The target is a TIGR03067 domain-containing protein from Rhodanobacter. The site is a patch of strands and loops that mixes hydrophobic side chains with polar and charged ones, and the binder is a 120-residue nanobody.

Target sequence: MPHTHDTFAADASARDLAALQGTWEQVDFEENGVANPPDIHGAPGAITVIRGQHFEVRTIEGGLLLEGSFEIDASATPKAITWTDSMGSDAGKPLPAIYTLDGDRFVFIASDEGMPRPQVFRTTQGQTMRSFVRK

Starting nanobody: QVQLQESGGGLVQAGGSLRLSCAASGRTDSINLMAWFRQTPGKEREFVAAIIVRSGSTLYADSVKGRLTISRGNAKNTVSLQMNVLKPDDTAVYYCAAIVVYRAGVQTYWGQGTQVTVSS

Backbone model:
């Protein structure tokens, strides 16, 4: 018989994966312990599209800025997400992160490859936190 | 984490031309898009032109189509704005911006700006 933990972990992750589907707008940014760095204005607006375990970040005009994949474990405490960009300076590198997902709001904080997964939603050196609202 | 330095601004007569340049330094590996904006006192920054670094695709505000051209320079982290047939209405501080794509998301960095003044 399967362990109860394994069954609930798969169910929780499936529910969060379903809830992550769709289009998100980044609304907050924190990096290296500094929230909302000065002079951030929306240059051509950007959206994040999640489809399956794939993400794309695009301009609202449709230009691709970034894409990649992710895996989640909603049974972890805090809930875990691991991002792998397919392009850019972190291409192919699994970035350990944690997240919260509450209907219309999605927040994650990530470390560099090989560094400890974050445990709190406040950045220190080498960490990036992003907040999104559903579109 | 990204520093942007504009150059090439100045005083020019109406009908004239000017070429702005912007160089990025720092964590430039993740720059995916570079853009020019402009601002007159009392107004919000106005989009002028952008180039997607990977594809070379460009975007322009309607107000500048046909007169202003964004291009990338020889270095992958440098862009230029060729400004032709300049009008007094083009007078503004011109800002370079970089969209840095990093850790599953984006953020924008801005330069200090360069003044363009078009006299009649």
């Amino acid at each position: 018989m399967p362990h109860t933990h394994d069954t609930f972990a798969a169910d929780a992750s499936a529910r969060d994966l379903a809830a992550l589907q769709g289009t998100w707008e980044q609304v907050d940014f924190e990096e290296n312990g500094v929230a909302n760095p000065p002079d951030i204005h929306g240059a051509p607006g950007a959206i994040t599209v999640i489809r399956g375990q794939h993400f794309e970040v695009r301009t609202i005009e449709g230009g691709l800025l970034l894409e990649g994949s992710f895996e989640i474990d909603a049974s972890a405490t805090p809930k875990a997400i691991t991002w792998t960009d397919s392009m850019g300076s972190d291409a192919g590198k699994p970035l350990p992160a944690i997240y919260t997902l509450d209907g219309d709001r999605f927040v994650f904080i990530a470390s560099d490859e090989g560094m400890p997964r974050p445990q709190v939603f406040r950045t220190t050196q080498g960490q990036t936190m992003r907040s999104f609202v559903r579109k | 984490q990204v520093q942007l330095q504009e150059s090439g601004g100045g005083l020019v007569q109406a009908g004239g031309s000017l070429r702005l340049s912007c160089a990025a330094s720092g964590r430039t590996d993740s720059i995916n898009l570079m853009a020019w904006f402009r601002q007159t006192p009392g107004k919000e920054r106005e989009f002028v032109a952008a180039i997607i670094v990977r594809s070379g695709s460009t975007l322009y505000a309607d107000s500048v189509k046909g007169r202003l051209t964004i291009s990338r320079g020889n270095a992958k982290n440098t862009v230029s704005l060729q400004m032709n047939v300049l009008k007094p209405d083009d007078t503004a501080v011109y800002y370079c911006a970089a969209i840095v794509v990093y850790r599953a998301g984006v953020q924008t960095y801005w330069g200090q700006g360069t003044q363009v003044t078009v006299s009649s």

All structures and binding effects here come from computation, not experiment. Residues are numbered sequentially along each chain, not by an antibody scheme.

The nanobody engages mainly through CDR3. Its Ala104 sits against the target's Phe55 and Trp83, while the backbone around it hydrogen bonds to the target's Arg130. CDR1 lies near the target's Leu65 and Ser89. Each candidate is built from, and compared with, the best design so far, the incumbent. Substitutions always belong to the nanobody.

The first candidate is D29S, at a CDR1 aspartate that rests against the target's Ser89. The substitution is predicted to be tolerated. Ser29 finds no lasting partner, so the original contact probably contributes little. The starting design remains the incumbent.

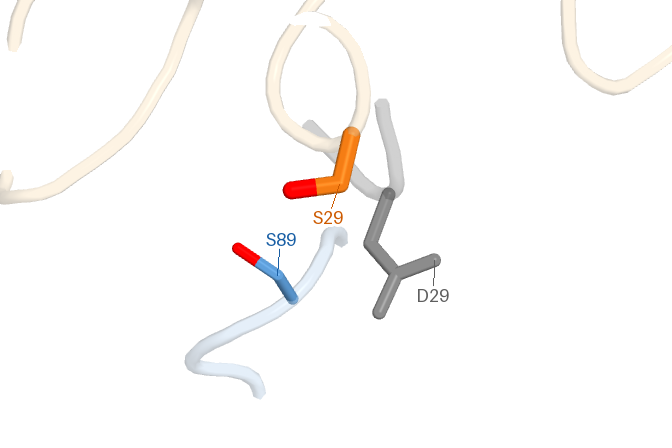
D29S beside the target's Ser89, with the old side chain gray, the new one orange and target residues blue. These views use one predicted model apiece and draw its polar contacts as dashes; a bond that most other predictions lack is treated as absent in the text.

Next come V106I and T108I in CDR3. Val106 contacts the target's Val57 and bonds through its backbone to Gln26 and Arg130, while Thr108 only grazes the loop from Asp39 to Ala43. Predicted binding is about the same. Ile106 adds the target's Ala43 and Ile108 reaches Pro44, but this extra hydrophobic contact brings no net benefit, and neither is kept.

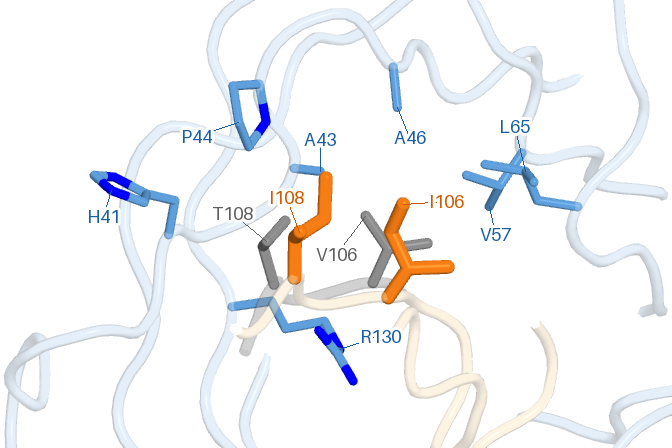
V106I and T108I near the target's Ala43, Pro44 and Val57.

D29W and V106T revisit the positions touching the target's Ser89 and Val57. The modelled interface holds level. Trp29 has no stable partner, and Thr106 loses Val57 but retains its backbone bonds, which may be enough here. The incumbent stays.

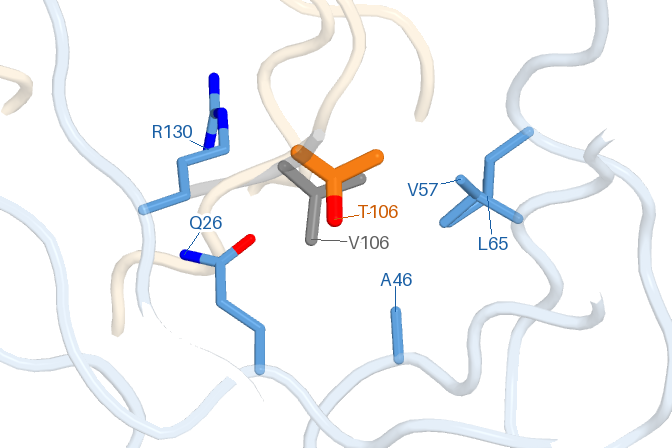
V106T among the target's Gln26, Val57 and Arg130.

V106I is now paired with T108W, again replacing the valine against the target's Val57 and the threonine skimming its Asp39 loop. The modelled interface improves, and this candidate becomes the incumbent. Ile106 nestles among the target's Ala43, Ala46, Val57 and Leu65, and Trp108 lies against Pro44. Only position 108 differs from the earlier double isoleucine, which points to tryptophan, perhaps because a broad ring covers the loop better. Whether it needs Ile106 is untested.

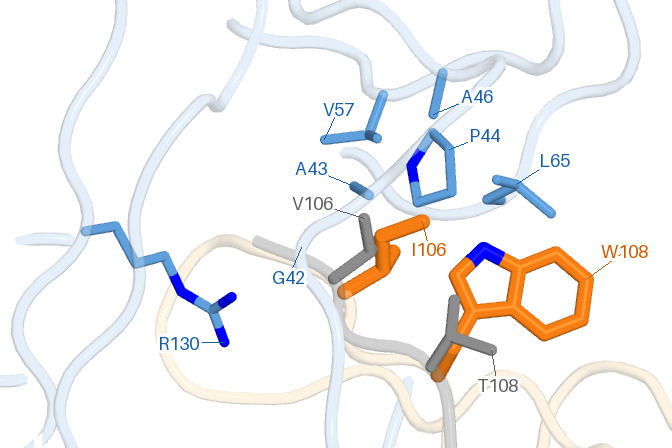
V106I and T108W with the target's Ala43, Pro44, Ala46, Val57 and Leu65.

The next pair is D29T and R103T. Asp29 now just brushes the target's Ser89, whereas Arg103 forms salt bridges with Glu31 and Asp112, hydrogen bonds to Gly126 and Thr128, and leans on Leu95. Predicted binding hardly changes, and the incumbent stands. Thr29 stays marginal. Thr103 gives up the salt bridges but keeps backbone bonds to the target's Asp85 and Arg130 and touches Leu95 and Phe108. The charge appears dispensable, possibly because pairing charges also costs them their contact with water.

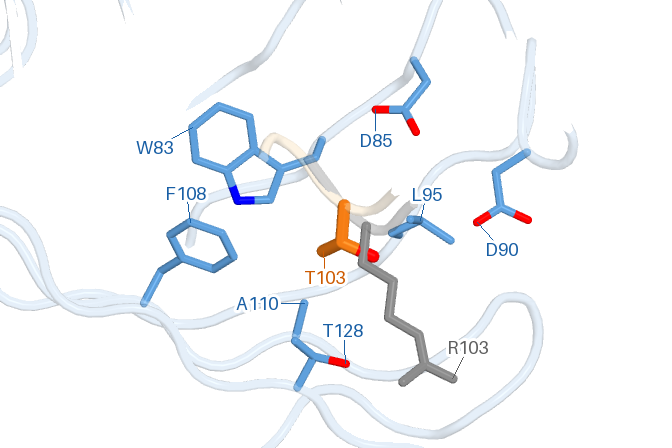
R103T near the target's Asp85, Leu95, Phe108 and Thr128.

R103F and I106S replace that same arginine and the isoleucine lying against the target's Val57 and Leu65. The combination is predicted to be severely damaging and is dropped. No reliable binding mode emerges, so there are no contacts to interpret. An ill-fitting ring or lost hydrophobic surface could each be responsible.

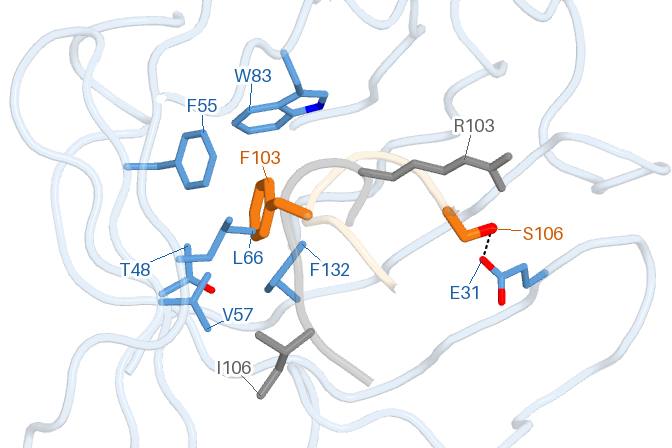
R103F and I106S, drawn with the target's Glu31, Phe55, Val57 and Trp83.

S30Q and G105S alter a serine hydrogen bonded to the target's Ser89 and a glycine lightly touching Leu66 and Arg130. This candidate is predicted to bind more weakly and is set aside. Gln30 loses the hydrogen bond, and Ser105 presses against the target's Arg130. Nearby, the nanobody's Arg103 loses backbone bonds to Asp85 and Asp90, and its Ala104 leaves Phe55. A side chain at 105 may crowd the loop, although the loss at 30 could matter too.

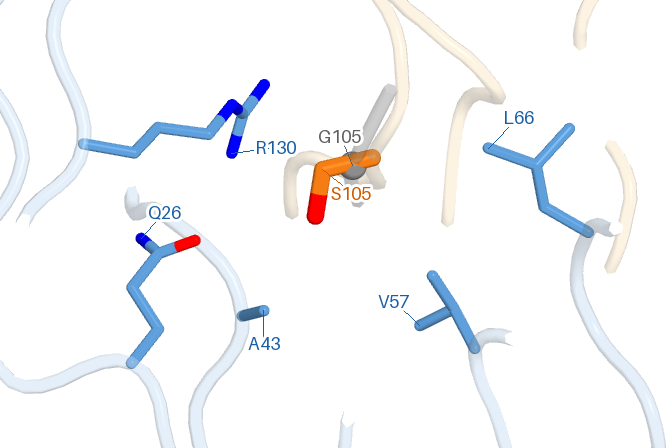
G105S near the target's Leu66 and Arg130.

R103Y comes with Y109Q, changing the salt-bridging arginine and a tyrosine that contacts the target's Ile40. The modelled interface deteriorates, so the incumbent stays. Tyr103 still meets the target's Leu95 and Thr128 and hydrogen bonds to Asp112, but Gln109 has no consistent partner. Either the missing Ile40 contact or a rigid ring at 103 may be the cost.

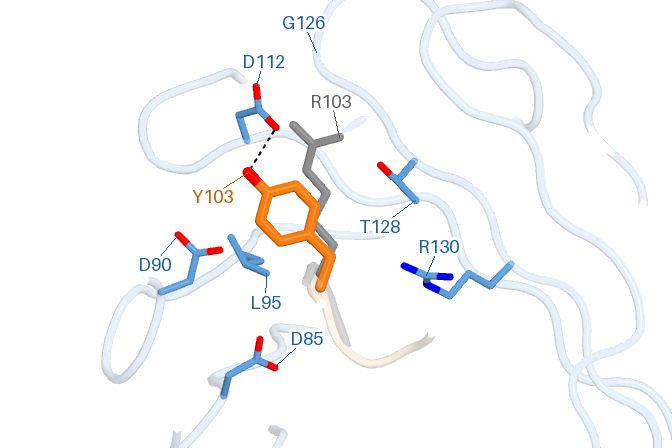
R103Y with the target's Leu95, Asp112 and Thr128.

Another candidate joins R103Y, at the arginine paired with the target's Glu31 and Asp112, to W108G, at the tryptophan on Pro44. Predicted binding is weaker, and both are discarded. The nanobody shifts position, leaving Tyr103 against the target's Trp83 and Leu95 without the arginine's hydrogen bonds, and Gly108 scarcely reaching Ile40. Removing the tryptophan plausibly hurts, though every candidate with a ring at 103 has also fared poorly.

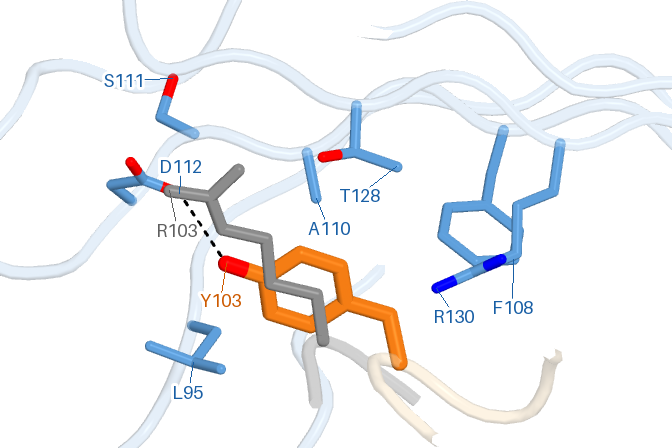
R103Y near the target's Leu95, Phe108 and Asp112.

I99F and V101W enlarge CDR3 residues touching the target's Leu65 and Leu66, respectively. The pair is predicted to be damaging and is not retained. Phe99 keeps Leu65, and Trp101 spreads across Leu65, Leu66 and Met87, while the nanobody's Asn32 loses its bond to the Leu65 backbone. The contacts give no clear explanation, but this patch may lack room for both rings.

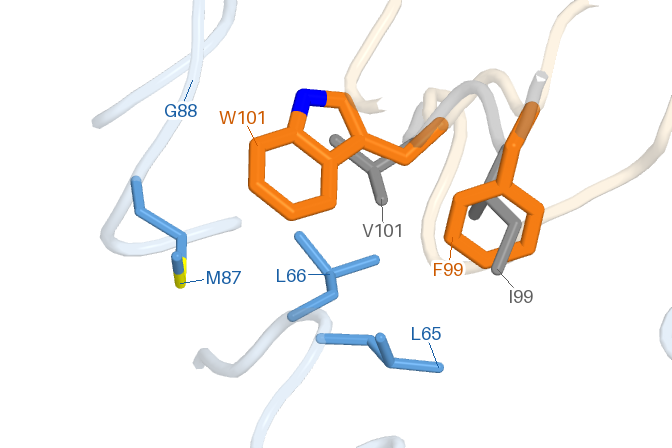
I99F and V101W by the target's Leu65, Leu66 and Met87.

R27Y and R103T change a CDR1 arginine at the fringe of the target's Ser89 and the CDR3 arginine bridging to Glu31 and Asp112. They are predicted to be tolerated, leaving the incumbent in place. Tyr27 makes no persistent contact. Thr103 touches the target's Leu95 and Thr128 and keeps the backbone bond to Arg130, again suggesting that a compact residue can stand in for arginine.

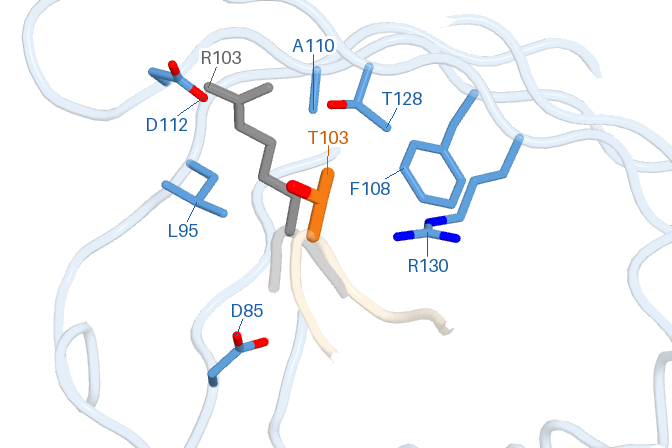
R103T with the target's Leu95, Thr128 and Arg130.

S30D and V101P act on the serine bonded to the target's Ser89 and the valine against Leu66. This candidate is predicted to bind more tightly and takes over as the incumbent. Asp30 contacts the target's Gly88 and hydrogen bonds to both the side chain and backbone of Ser89, while Pro101 retains Leu66. A carboxylate accepts hydrogen bonds well, and proline may stiffen CDR3 in its bound shape, but their contributions cannot be separated.

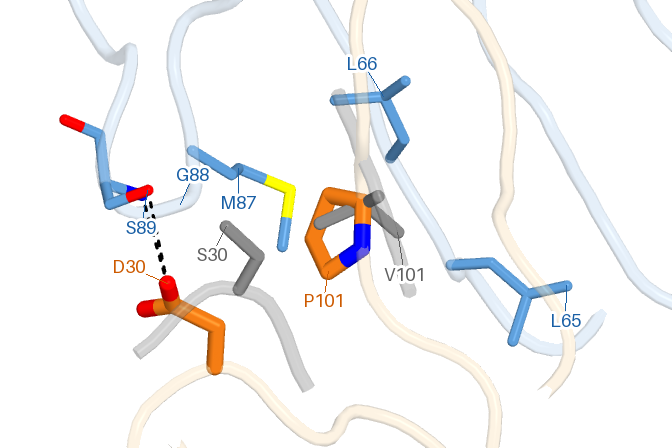
S30D and V101P near the target's Leu66, Gly88 and Ser89.

D29S is tried on this new background, where Asp29 has no regular target partner. Predicted binding is essentially unchanged. Ser29 is equally unengaged, as suits a position peripheral to the interface, and the aspartate stays.

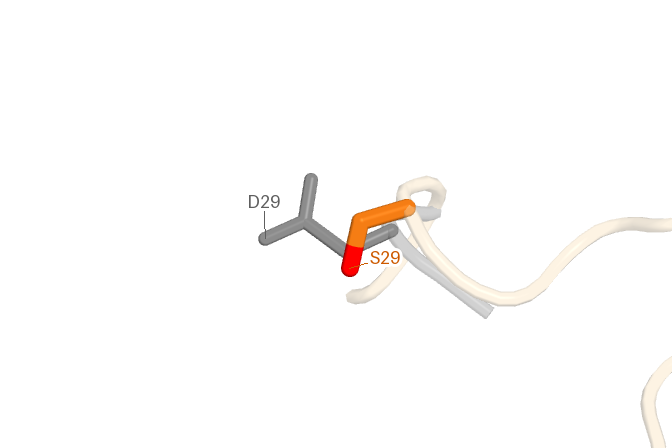
D29S, with no target residue close enough to be drawn.

N32K replaces a CDR1 asparagine that touches the target's Leu65 and hydrogen bonds to its backbone. The substitution is predicted to be advantageous and joins the incumbent. Lys32 keeps the contact without the hydrogen bond, and elsewhere the nanobody's Trp108 gains the target's Ile40. Lysine's long hydrocarbon stem may suit leucine, but no salt bridge appears, and the contacts do not fully explain the gain.

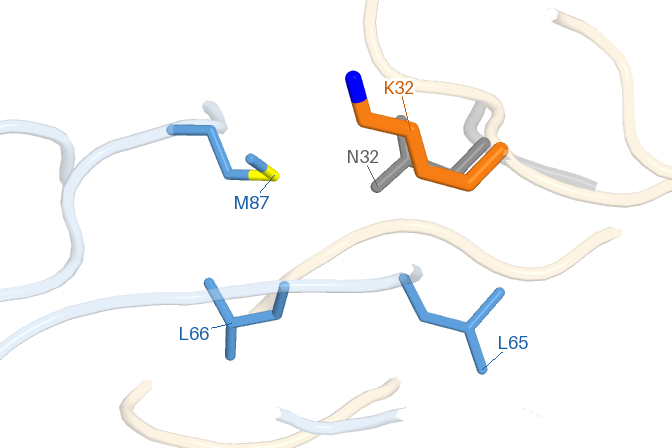
N32K near the target's Leu65, Leu66 and Met87.

I99V shortens an isoleucine resting on the target's Leu65. The modelled interface is neither better nor worse. Val99 only skims the leucine, so close contact from this position seems optional. The isoleucine is retained.

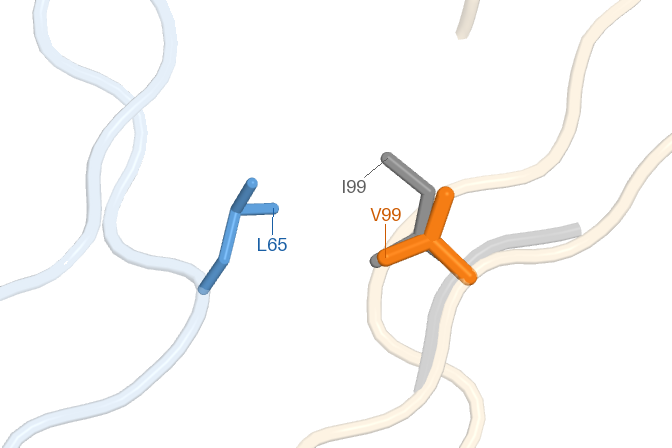
I99V beside the target's Leu65.

K32F and P101A replace the lysine on the target's Leu65 and the proline now touching Leu66, Met87 and Gly88. Predicted binding stays comparable, and the incumbent is kept. Phe32 still meets Leu65, while Ala101 holds only Leu66. Neither the charge nor the proline ring looks essential, although opposing effects could cancel.

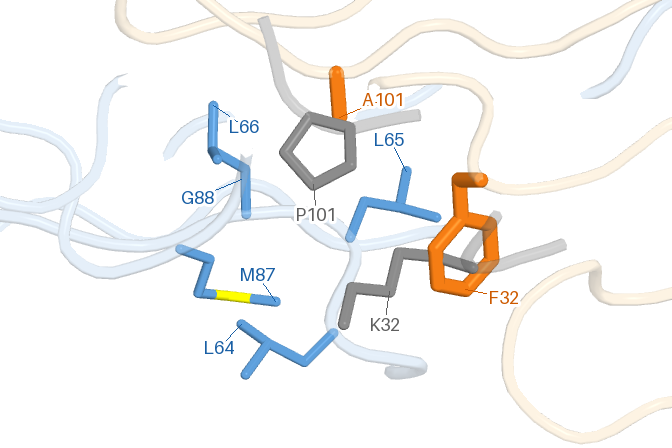
K32F and P101A near the target's Leu65, Leu66, Met87 and Gly88.

L33H and A104Y change a leucine against the target's Leu65 and the alanine tucked against Phe55, Trp83 and Phe108. The modelled interface deteriorates sharply, with no dependable placement for the nanobody, and the candidate is rejected. Tyrosine probably overfills the space that alanine occupies, though a polar histidine beside Leu65 may share the blame.

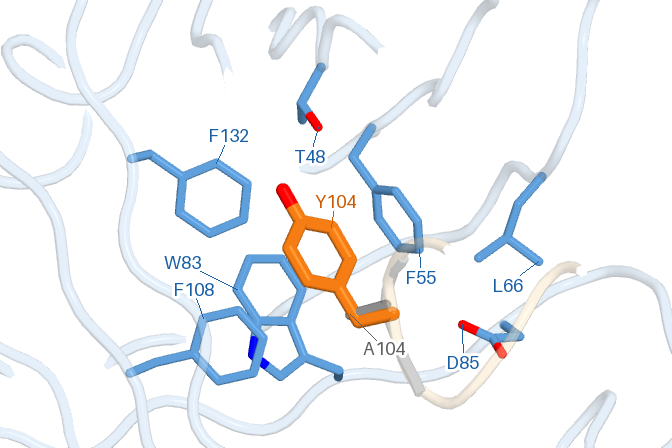
L33H and A104Y as a candidate, with A104Y shown among the target's Phe55, Trp83 and Phe108.

The best design overall carries S30D, N32K, V101P, V106I and T108W. It is predicted to bind much more tightly than the starting nanobody, with a confidently modelled interface.

Final nanobody: QVQLQESGGGLVQAGGSLRLSCAASGRTDDIKLMAWFRQTPGKEREFVAAIIVRSGSTLYADSVKGRLTISRGNAKNTVSLQMNVLKPDDTAVYYCAAIVPYRAGIQWYWGQGTQVTVSS

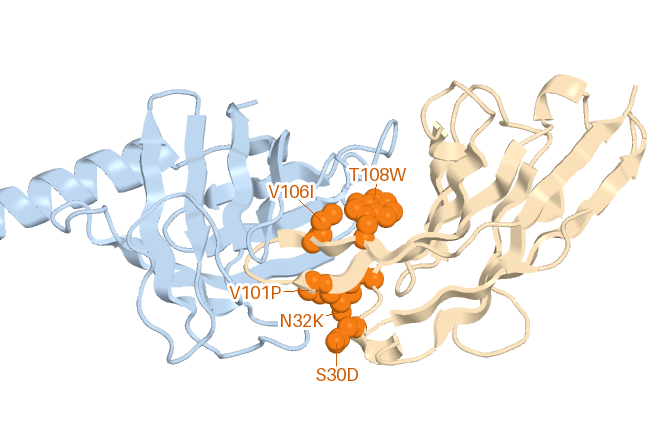
The final complex, with the target pale blue, the nanobody pale orange and side chains that differ from the start as orange spheres.

Against this target, the predictions favor a CDR3 whose backbone bonds to the target's Asp85 and Arg130, with a small alanine at 104 facing Phe55, Trp83 and Phe108 and glycine left at 105. They favor isoleucine at 106 against the target's Val57 and Leu65, together with tryptophan at 108 over the loop from Ile40 to Pro44. Position 103 accepts arginine or threonine beside the target's Leu95, so its salt bridges appear optional.

Around the target's Leu65 and Leu66, the predictions favor lysine at 32, leucine at 33 and modest aliphatic residues at 99 and 101, with Pro101 accompanied by Asp30 near the target's Gly88 and Ser89. Positions 27 and 29 seem to offer little. Aromatic rings at 103, at 104, or at 99 and 101 together are best avoided, as is stripping the side chains at 106 or 108, though each warning rests on paired substitutions.